# Reshaping a minibinder against a bacterial immunity protein

The starting design was a helical minibinder of 77 residues, modelled against the strands and loops of a bacterial Tle cognate immunity protein 4 C-terminal domain-containing protein. All structures and binding outcomes here were computed, not measured.

Target sequence: MKQFKEIDPLTVAAHPNLVATLPDATDAGNTFYFLLINDYIVLADAQYFTNKRTGKSKWLHYQIEFPKHGLRWFLDTLEGKFFKTAAEGGLPKGKFNDEGVVDGERLKLRRAFNADGEGGGGYAFITLDRKEPESVWSKSYTFTDSLLFEHGMIDTMKEIAKKIDLGQL

Starting binder: INKFLAETLILFDEKMGLSQKTKLRTDEILRDPEKANELLAFLQEHMGEDIEAVRKDPISDQAFAFMRKFRDFVDTL

Computed backbone of the complex, before any changes:
């Protein structure tokens, strides 16, 4: 399984493999970075977080890694499985997840009813074969509906996937 | 890692979704035995009513209210 270095939040904006940047309008000080490394997308976030009570600040960062064709899989799975009823060929009634294998890696997409922790929904994207070190969690990202559909994440993913589809990435 | 803790956290994520910040925070908590015991006690206090709402009716007001309490607890622990 290919291993990837953690991004450095101080330098990621100038990374030579950066293919897109998306400021996170849903979370103050947070920015998403899409890197393309060895036919993999590295999707990272980096946030300069300031604690309002203490005035202290630090960088928070996280990343997931998946085959570049995983973006098209993600988009097609949303459109073809989650956005369609069972009668239209989507997920069976009562099922809220779907799995696939993309370039030898198992990917999962799941409806998240409380993605923002405030009752707002979204989707969890899970790299099933990649686990956080000494953790109960697989490497994953939970995207809110607001981020995906109102604040540019889906559009950014579509732009990158289109370039990959055309052989430009 | 306590098996009940791990299974319950996975249940919350599978039924309702956890933000990445919450997941990373739970990793920090589980690495600290004192905090892990406090989380265990919190979950055991809610085991019969609130956790069952998450398991059986994750779109209920009770499930959402509990998950807010859980996130607030995890964030302050």

The binder's Leu9, Leu18 and Lys23 gathered around Trp137 in a target loop, while Asp13 on helix 1 formed a salt bridge with target Arg110. Helix 2 met the target's strands, placing Gln20 against target Tyr62 and Tyr141. On helix 4, Phe64 rested on target Phe113, and Arg68 and Arg71 paired with target Glu118. Every replacement below was made in the binder.

## Variant 1

With p.Lys15Val and p.Arg68Lys, the design seemed in prediction to bind far less strongly than the start. Position 15 on helix 1 only grazed target Phe113 with either side chain, and Lys68 kept the salt bridge to target Glu118. These contacts did not explain the drop, and neither replacement was kept.

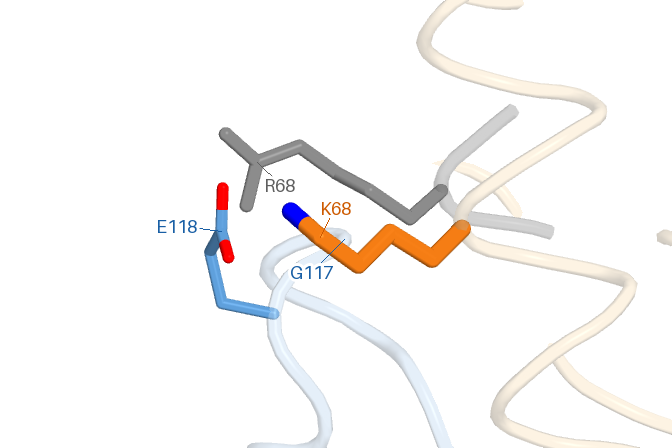
Close-up of p.Arg68Lys, with the old side chain gray, the new one orange, and target Gly117 and Glu118 blue. Throughout, dashed lines are the polar contacts of just the one model drawn; the text follows the consensus of the predictions, so the two can differ.

## Variant 2

Assessed for binding, the variant carrying p.Ile1Met and p.Asp13Glu was predicted to hold the target more strongly than the start. Met1, at the chain's tip, lay against target Val136 as isoleucine had. Glu13 preserved the salt bridge to target Arg110 and now also packed against it, perhaps thanks to glutamate's extra methylene. Neither replacement could be credited alone, and both went forward in the best design so far.

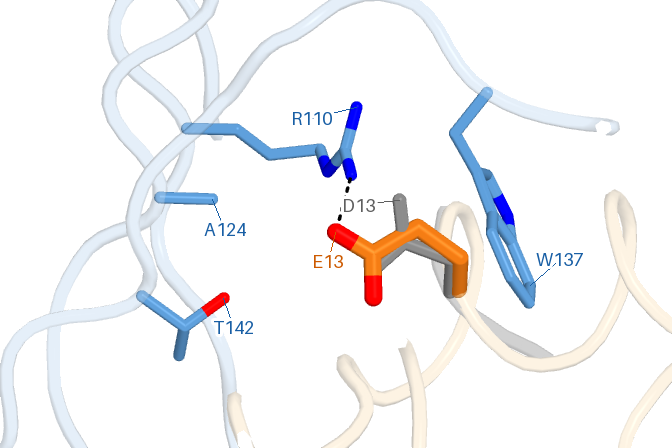
Close-up of p.Asp13Glu with target Arg110, Trp137 and Thr142.

## Variant 3

The prediction flagged p.Ile59Val with p.Met67Gln as probably indistinguishable from the best design so far. The smaller loop residue Val59 nearly lost touch with target Phe113, while Gln67 on helix 4 gained a hydrogen bond to target Asn114. The binder shifted, and its Glu13 traded the salt bridge for hydrogen bonding to target Ser138. Gains and losses may have cancelled, and the pair was left behind.

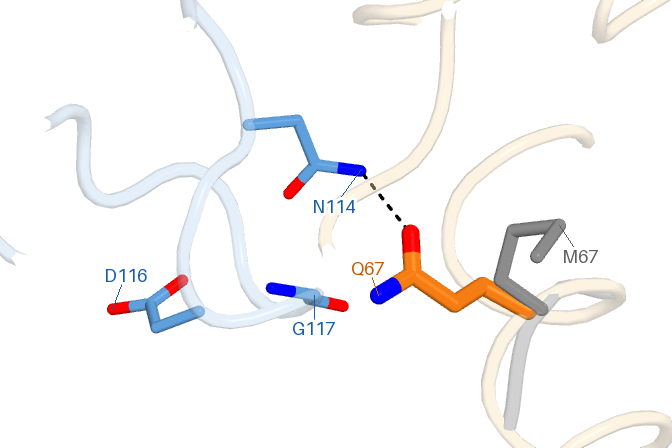
Close-up of p.Met67Gln with target Asn114 and Gly117, the old binder overlaid on the new pose.

## Variant 4

Were the binder to take on p.Leu9Ile and p.Gln20Phe, the expected result would be a large loss of binding. Leu9 had nestled against target Val136 and Trp137, and Gln20 had hydrogen bonded to the backbone of target Ser140 and Thr142, which a phenylalanine side chain cannot do. The variant could not be placed reliably, leaving its contacts unknown.

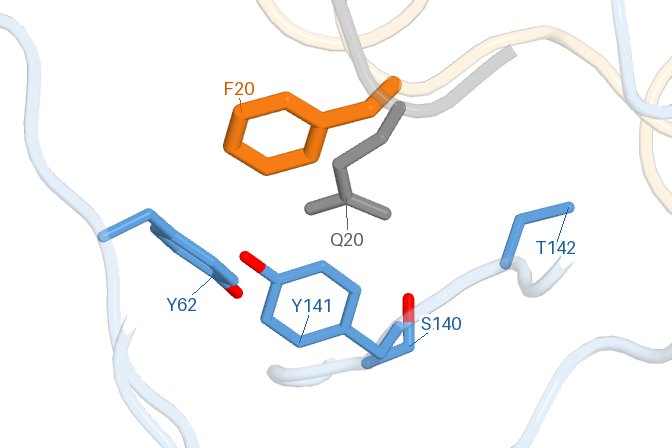
Close-up of p.Gln20Phe with target Tyr62, Ser140, Tyr141 and Thr142.

## Variant 5

Predicted binding after p.Thr26Lys and p.Glu28Pro was far worse than that of the best design so far. The binder moved, and position 26 left target Trp137 for a salt bridge with target Asp45. Position 28 lost its own salt bridge to target Lys58. Proline, lacking a backbone amide hydrogen, may also have disturbed helix 2.

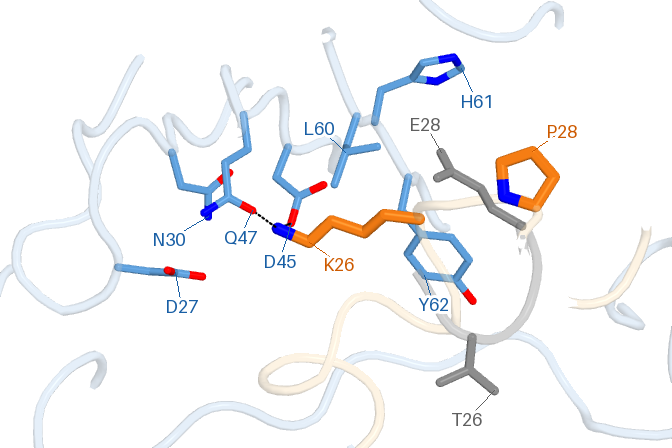
Close-up of p.Thr26Lys and p.Glu28Pro with target Asp45, Gln47 and Leu60, the old binder overlaid on the new pose.

## Variant 6

Calculations indicated that p.Met16Val with p.Lys23Val was roughly neutral toward complex formation. Position 16 bonded to target Phe113 and Asn114 through its backbone, which may explain why valine could stand in. Val23 gave up lysine's hydrogen bonds to target Ser140 and Thr142 but stayed against target Trp137. Variant 2 remained the best design so far.

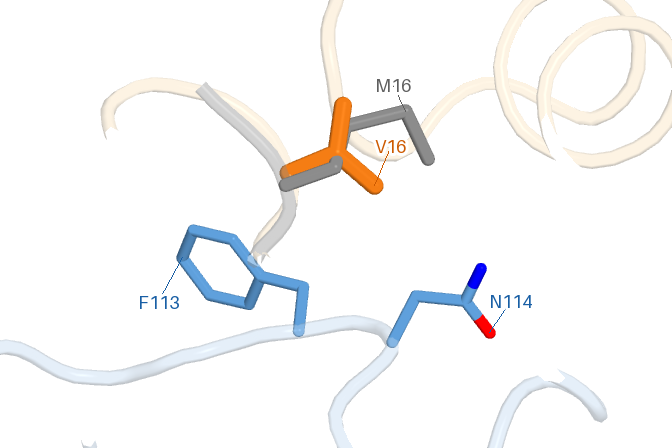
Close-up of p.Met16Val with target Phe113 and Asn114.

## Variant 7

The p.Ile10Trp and p.Glu13Val variant appeared, as modelled, to bind less strongly than the best design so far. Despite its size, Trp10 only skimmed target Trp137. Val13 still touched that ring but no longer engaged target Arg110. The binder's Glu14 picked up the salt bridge, which may have cushioned the loss.

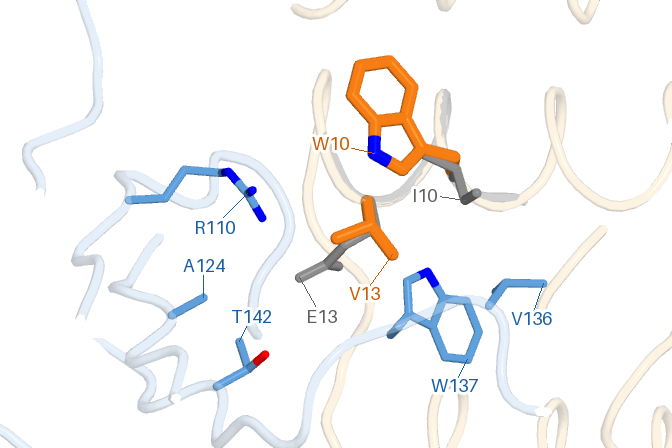
Close-up of p.Glu13Val and p.Ile10Trp with target Arg110, Val136 and Trp137.

## Variant 8

When p.Gln20Leu and p.Arg68Leu were assessed, computed binding was much weaker than for the best design so far. Leu20 retained contact with target Tyr62 but lost the hydrogen bonds to the target's backbone. Leu68 settled against target Glu118, which arginine had only brushed in variant 2. Both put nonpolar groups near polar ones, a plausible cost.

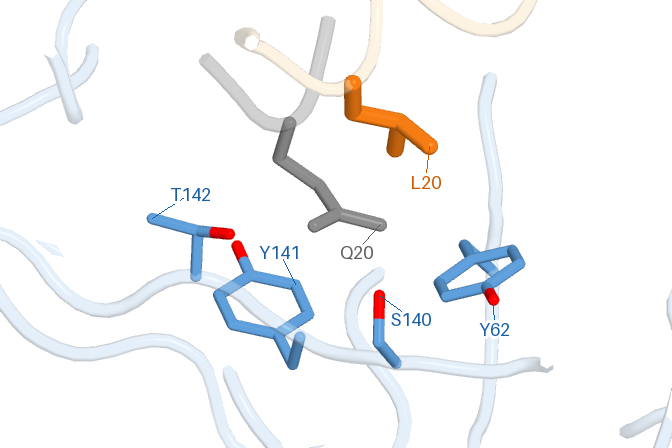
Close-up of p.Gln20Leu with target Tyr62, Ser140 and Thr142.

## Variant 9

The pair p.Asp27Phe and p.Arg31His was flagged in prediction as probably looser than the best design so far. On helix 2, Phe27 lay against target Glu132 and Ser135 but lost aspartate's hydrogen bond to the serine, while His31 gained one to target Glu134. This polar loop may be a poor home for a phenyl ring.

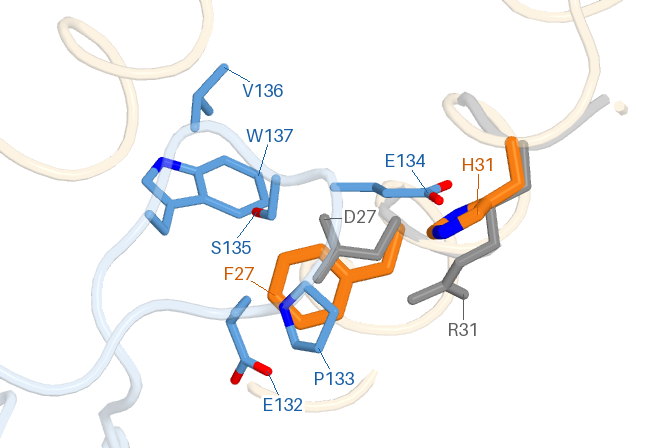
Close-up of p.Asp27Phe and p.Arg31His with target Glu132, Glu134 and Ser135.

## Variant 10

Adopting p.Glu13Gln and p.Gln20Ile would, by prediction, bring a severe loss of binding. No dependable arrangement of the complex emerged, so only the old contacts offered clues. Gln13 lacked the charge that had paired with target Arg110, and Ile20 lacked the amide that had reached the target's backbone.

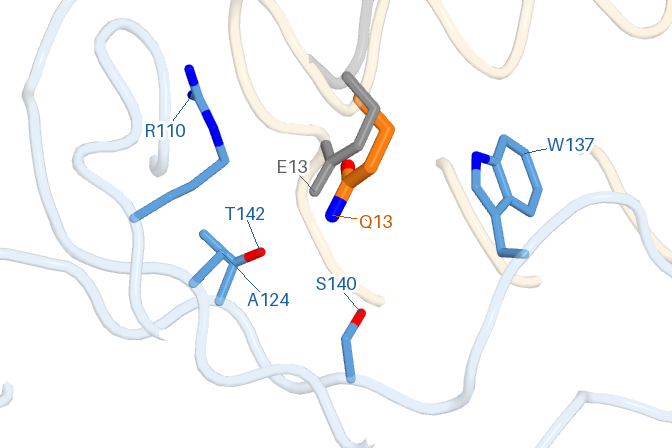
Close-up of p.Glu13Gln with target Arg110 and Trp137.

## Variant 11

After p.Met1Arg and p.Ile10Val, modelled binding was much worse than that of the best design so far. Arg1 found no lasting partner where methionine had met target Val136, and position 10 stayed peripheral. The binder shifted, and its Gln20 lost the bond to target Ser140. A charged side chain may suit the valine patch poorly.

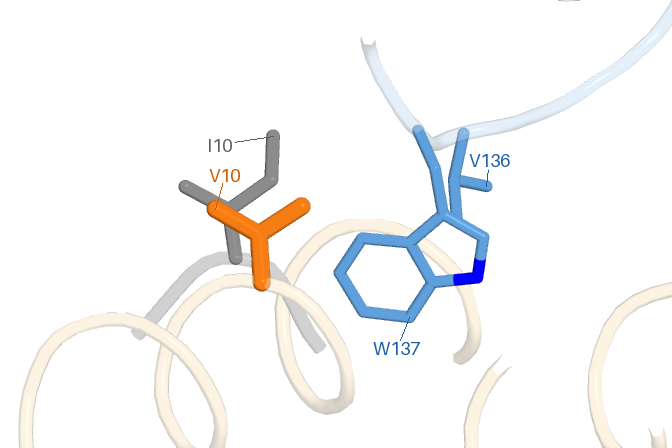
Close-up of p.Ile10Val with target Val136 and Trp137.

## Variant 12

Calculations indicated that p.Lys15Leu with p.Thr26Trp strongly disfavored complex formation. Position 15 remained marginal, and Trp26 touched target Trp137 as threonine had. However, binder Leu18 came away from that ring, and binder Gln20 lost its bond to target Ser140. Crowding was one possible cause, though replacing Lys15 had also accompanied a steep drop in variant 1.

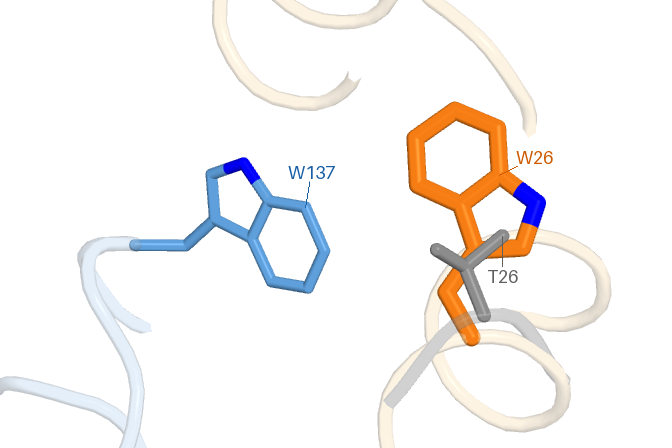
Close-up of p.Thr26Trp with target Trp137.

## Variant 13

With p.Glu13Trp and p.Leu18Lys, the modelled variant seemed to bind far less strongly than the best design so far. Its position on the target was unresolved. Removing the acid that had paired with target Arg110, and putting a charge where the loop leucine had met target Trp137, could each have contributed.

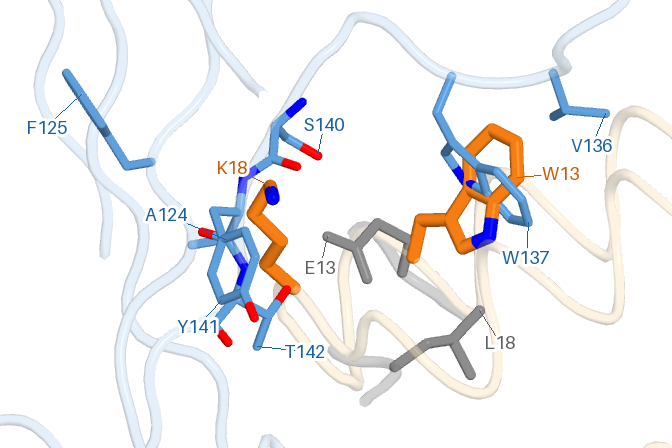
Close-up of p.Glu13Trp and p.Leu18Lys, overlaid on the earlier design's pose, with target Trp137 and Thr142.

## Variant 14

On assessment, p.Thr26Val with p.Asp27Asn gave stronger predicted binding than the best design so far. Val26, similar to threonine in shape but nonpolar, stayed against target Trp137. Asn27 kept the hydrogen bond to target Ser135 and added one to target Trp137. Shedding a negative charge near the target's Glu132 and Glu134 may also have helped. Both replacements were carried forward, their separate effects unknown.

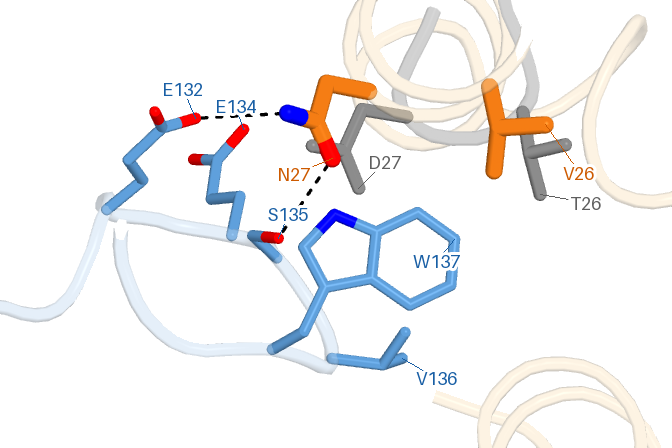
Close-up of p.Asp27Asn and p.Thr26Val with target Glu134, Ser135 and Trp137.

## Variant 15

Modelling flagged p.Phe64Leu with p.Asp75Asn as probably looser than the best design so far, now variant 14. Leu64 still reached target Asn114 but no longer Phe113 or Gly119. Asp75 had touched target Phe49 and formed a salt bridge with target Lys52, whereas neutral Asn75 made no persistent contact. Either change could have loosened helix 4's hold.

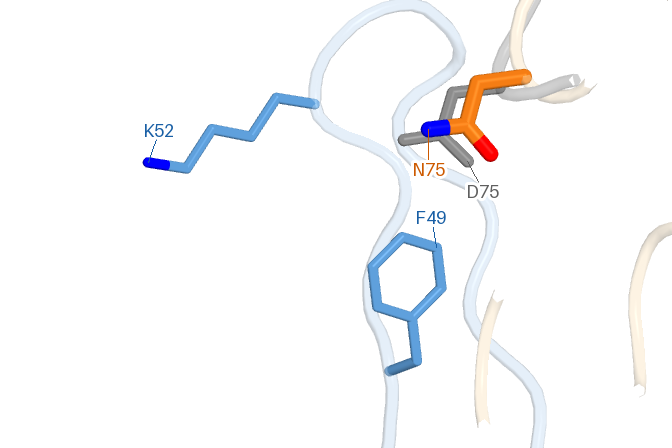
Close-up of p.Asp75Asn with target Phe49 and Lys52.

## Variant 16

Were the binder given p.Leu18Met and p.Leu77Tyr, the predicted result would be weaker binding. Met18 stayed against target Trp137, but its backbone lost the hydrogen bond to target Thr142. The terminal Tyr77 found no stable contact where leucine had grazed target Asn51. Flexible methionine may have positioned the binder's loop less well, and the pair was dropped.

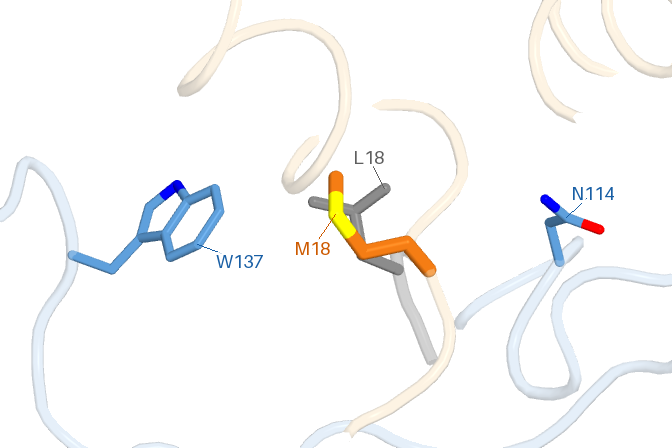
Close-up of p.Leu18Met with target Asn114 and Trp137.

## What this target wants

Variant 14 was the best overall, combining p.Ile1Met, p.Asp13Glu, p.Thr26Val and p.Asp27Asn. These conservative replacements gave far better predicted binding than the start, with a confidently modelled interface.

Final binder: MNKFLAETLILFEEKMGLSQKTKLRVNEILRDPEKANELLAFLQEHMGEDIEAVRKDPISDQAFAFMRKFRDFVDTL

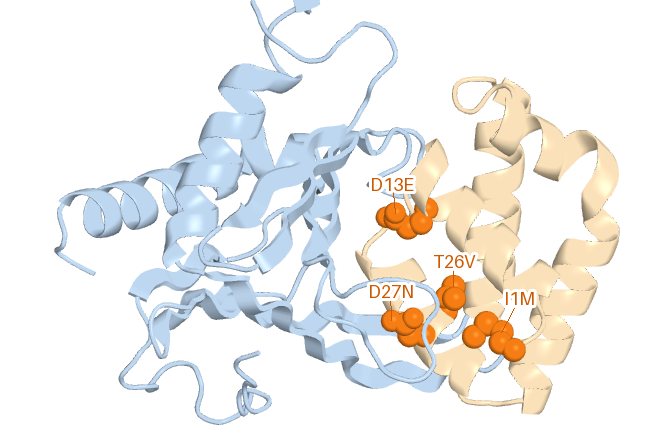
The final complex, with the target pale blue, the binder pale orange, and side chains that differ from the start as orange spheres.

The predictions favored nonpolar side chains of moderate size around target Val136 and Trp137, supplied by binder Met1, Leu9, Leu18 and Val26. Beside them, they favored an acid at binder position 13 for target Arg110, glutamine at 20 for the backbone of target Ser140 and Thr142, and a neutral amide at 27 for target Ser135 and Trp137. On helix 4, the preferred design kept an aromatic ring at 64 against target Phe113 and an acid at 75 beside target Lys52.

Because replacements came in pairs, each preference remained an inference. Binder positions 16, 23, 59 and 67 tolerated the changes tried. The predictions disfavored variants with hydrophobic residues at 15, 20 or 27, an uncharged residue at 13, a positive charge at 1, 18 or 26, tryptophan at 26, or proline within helix 2.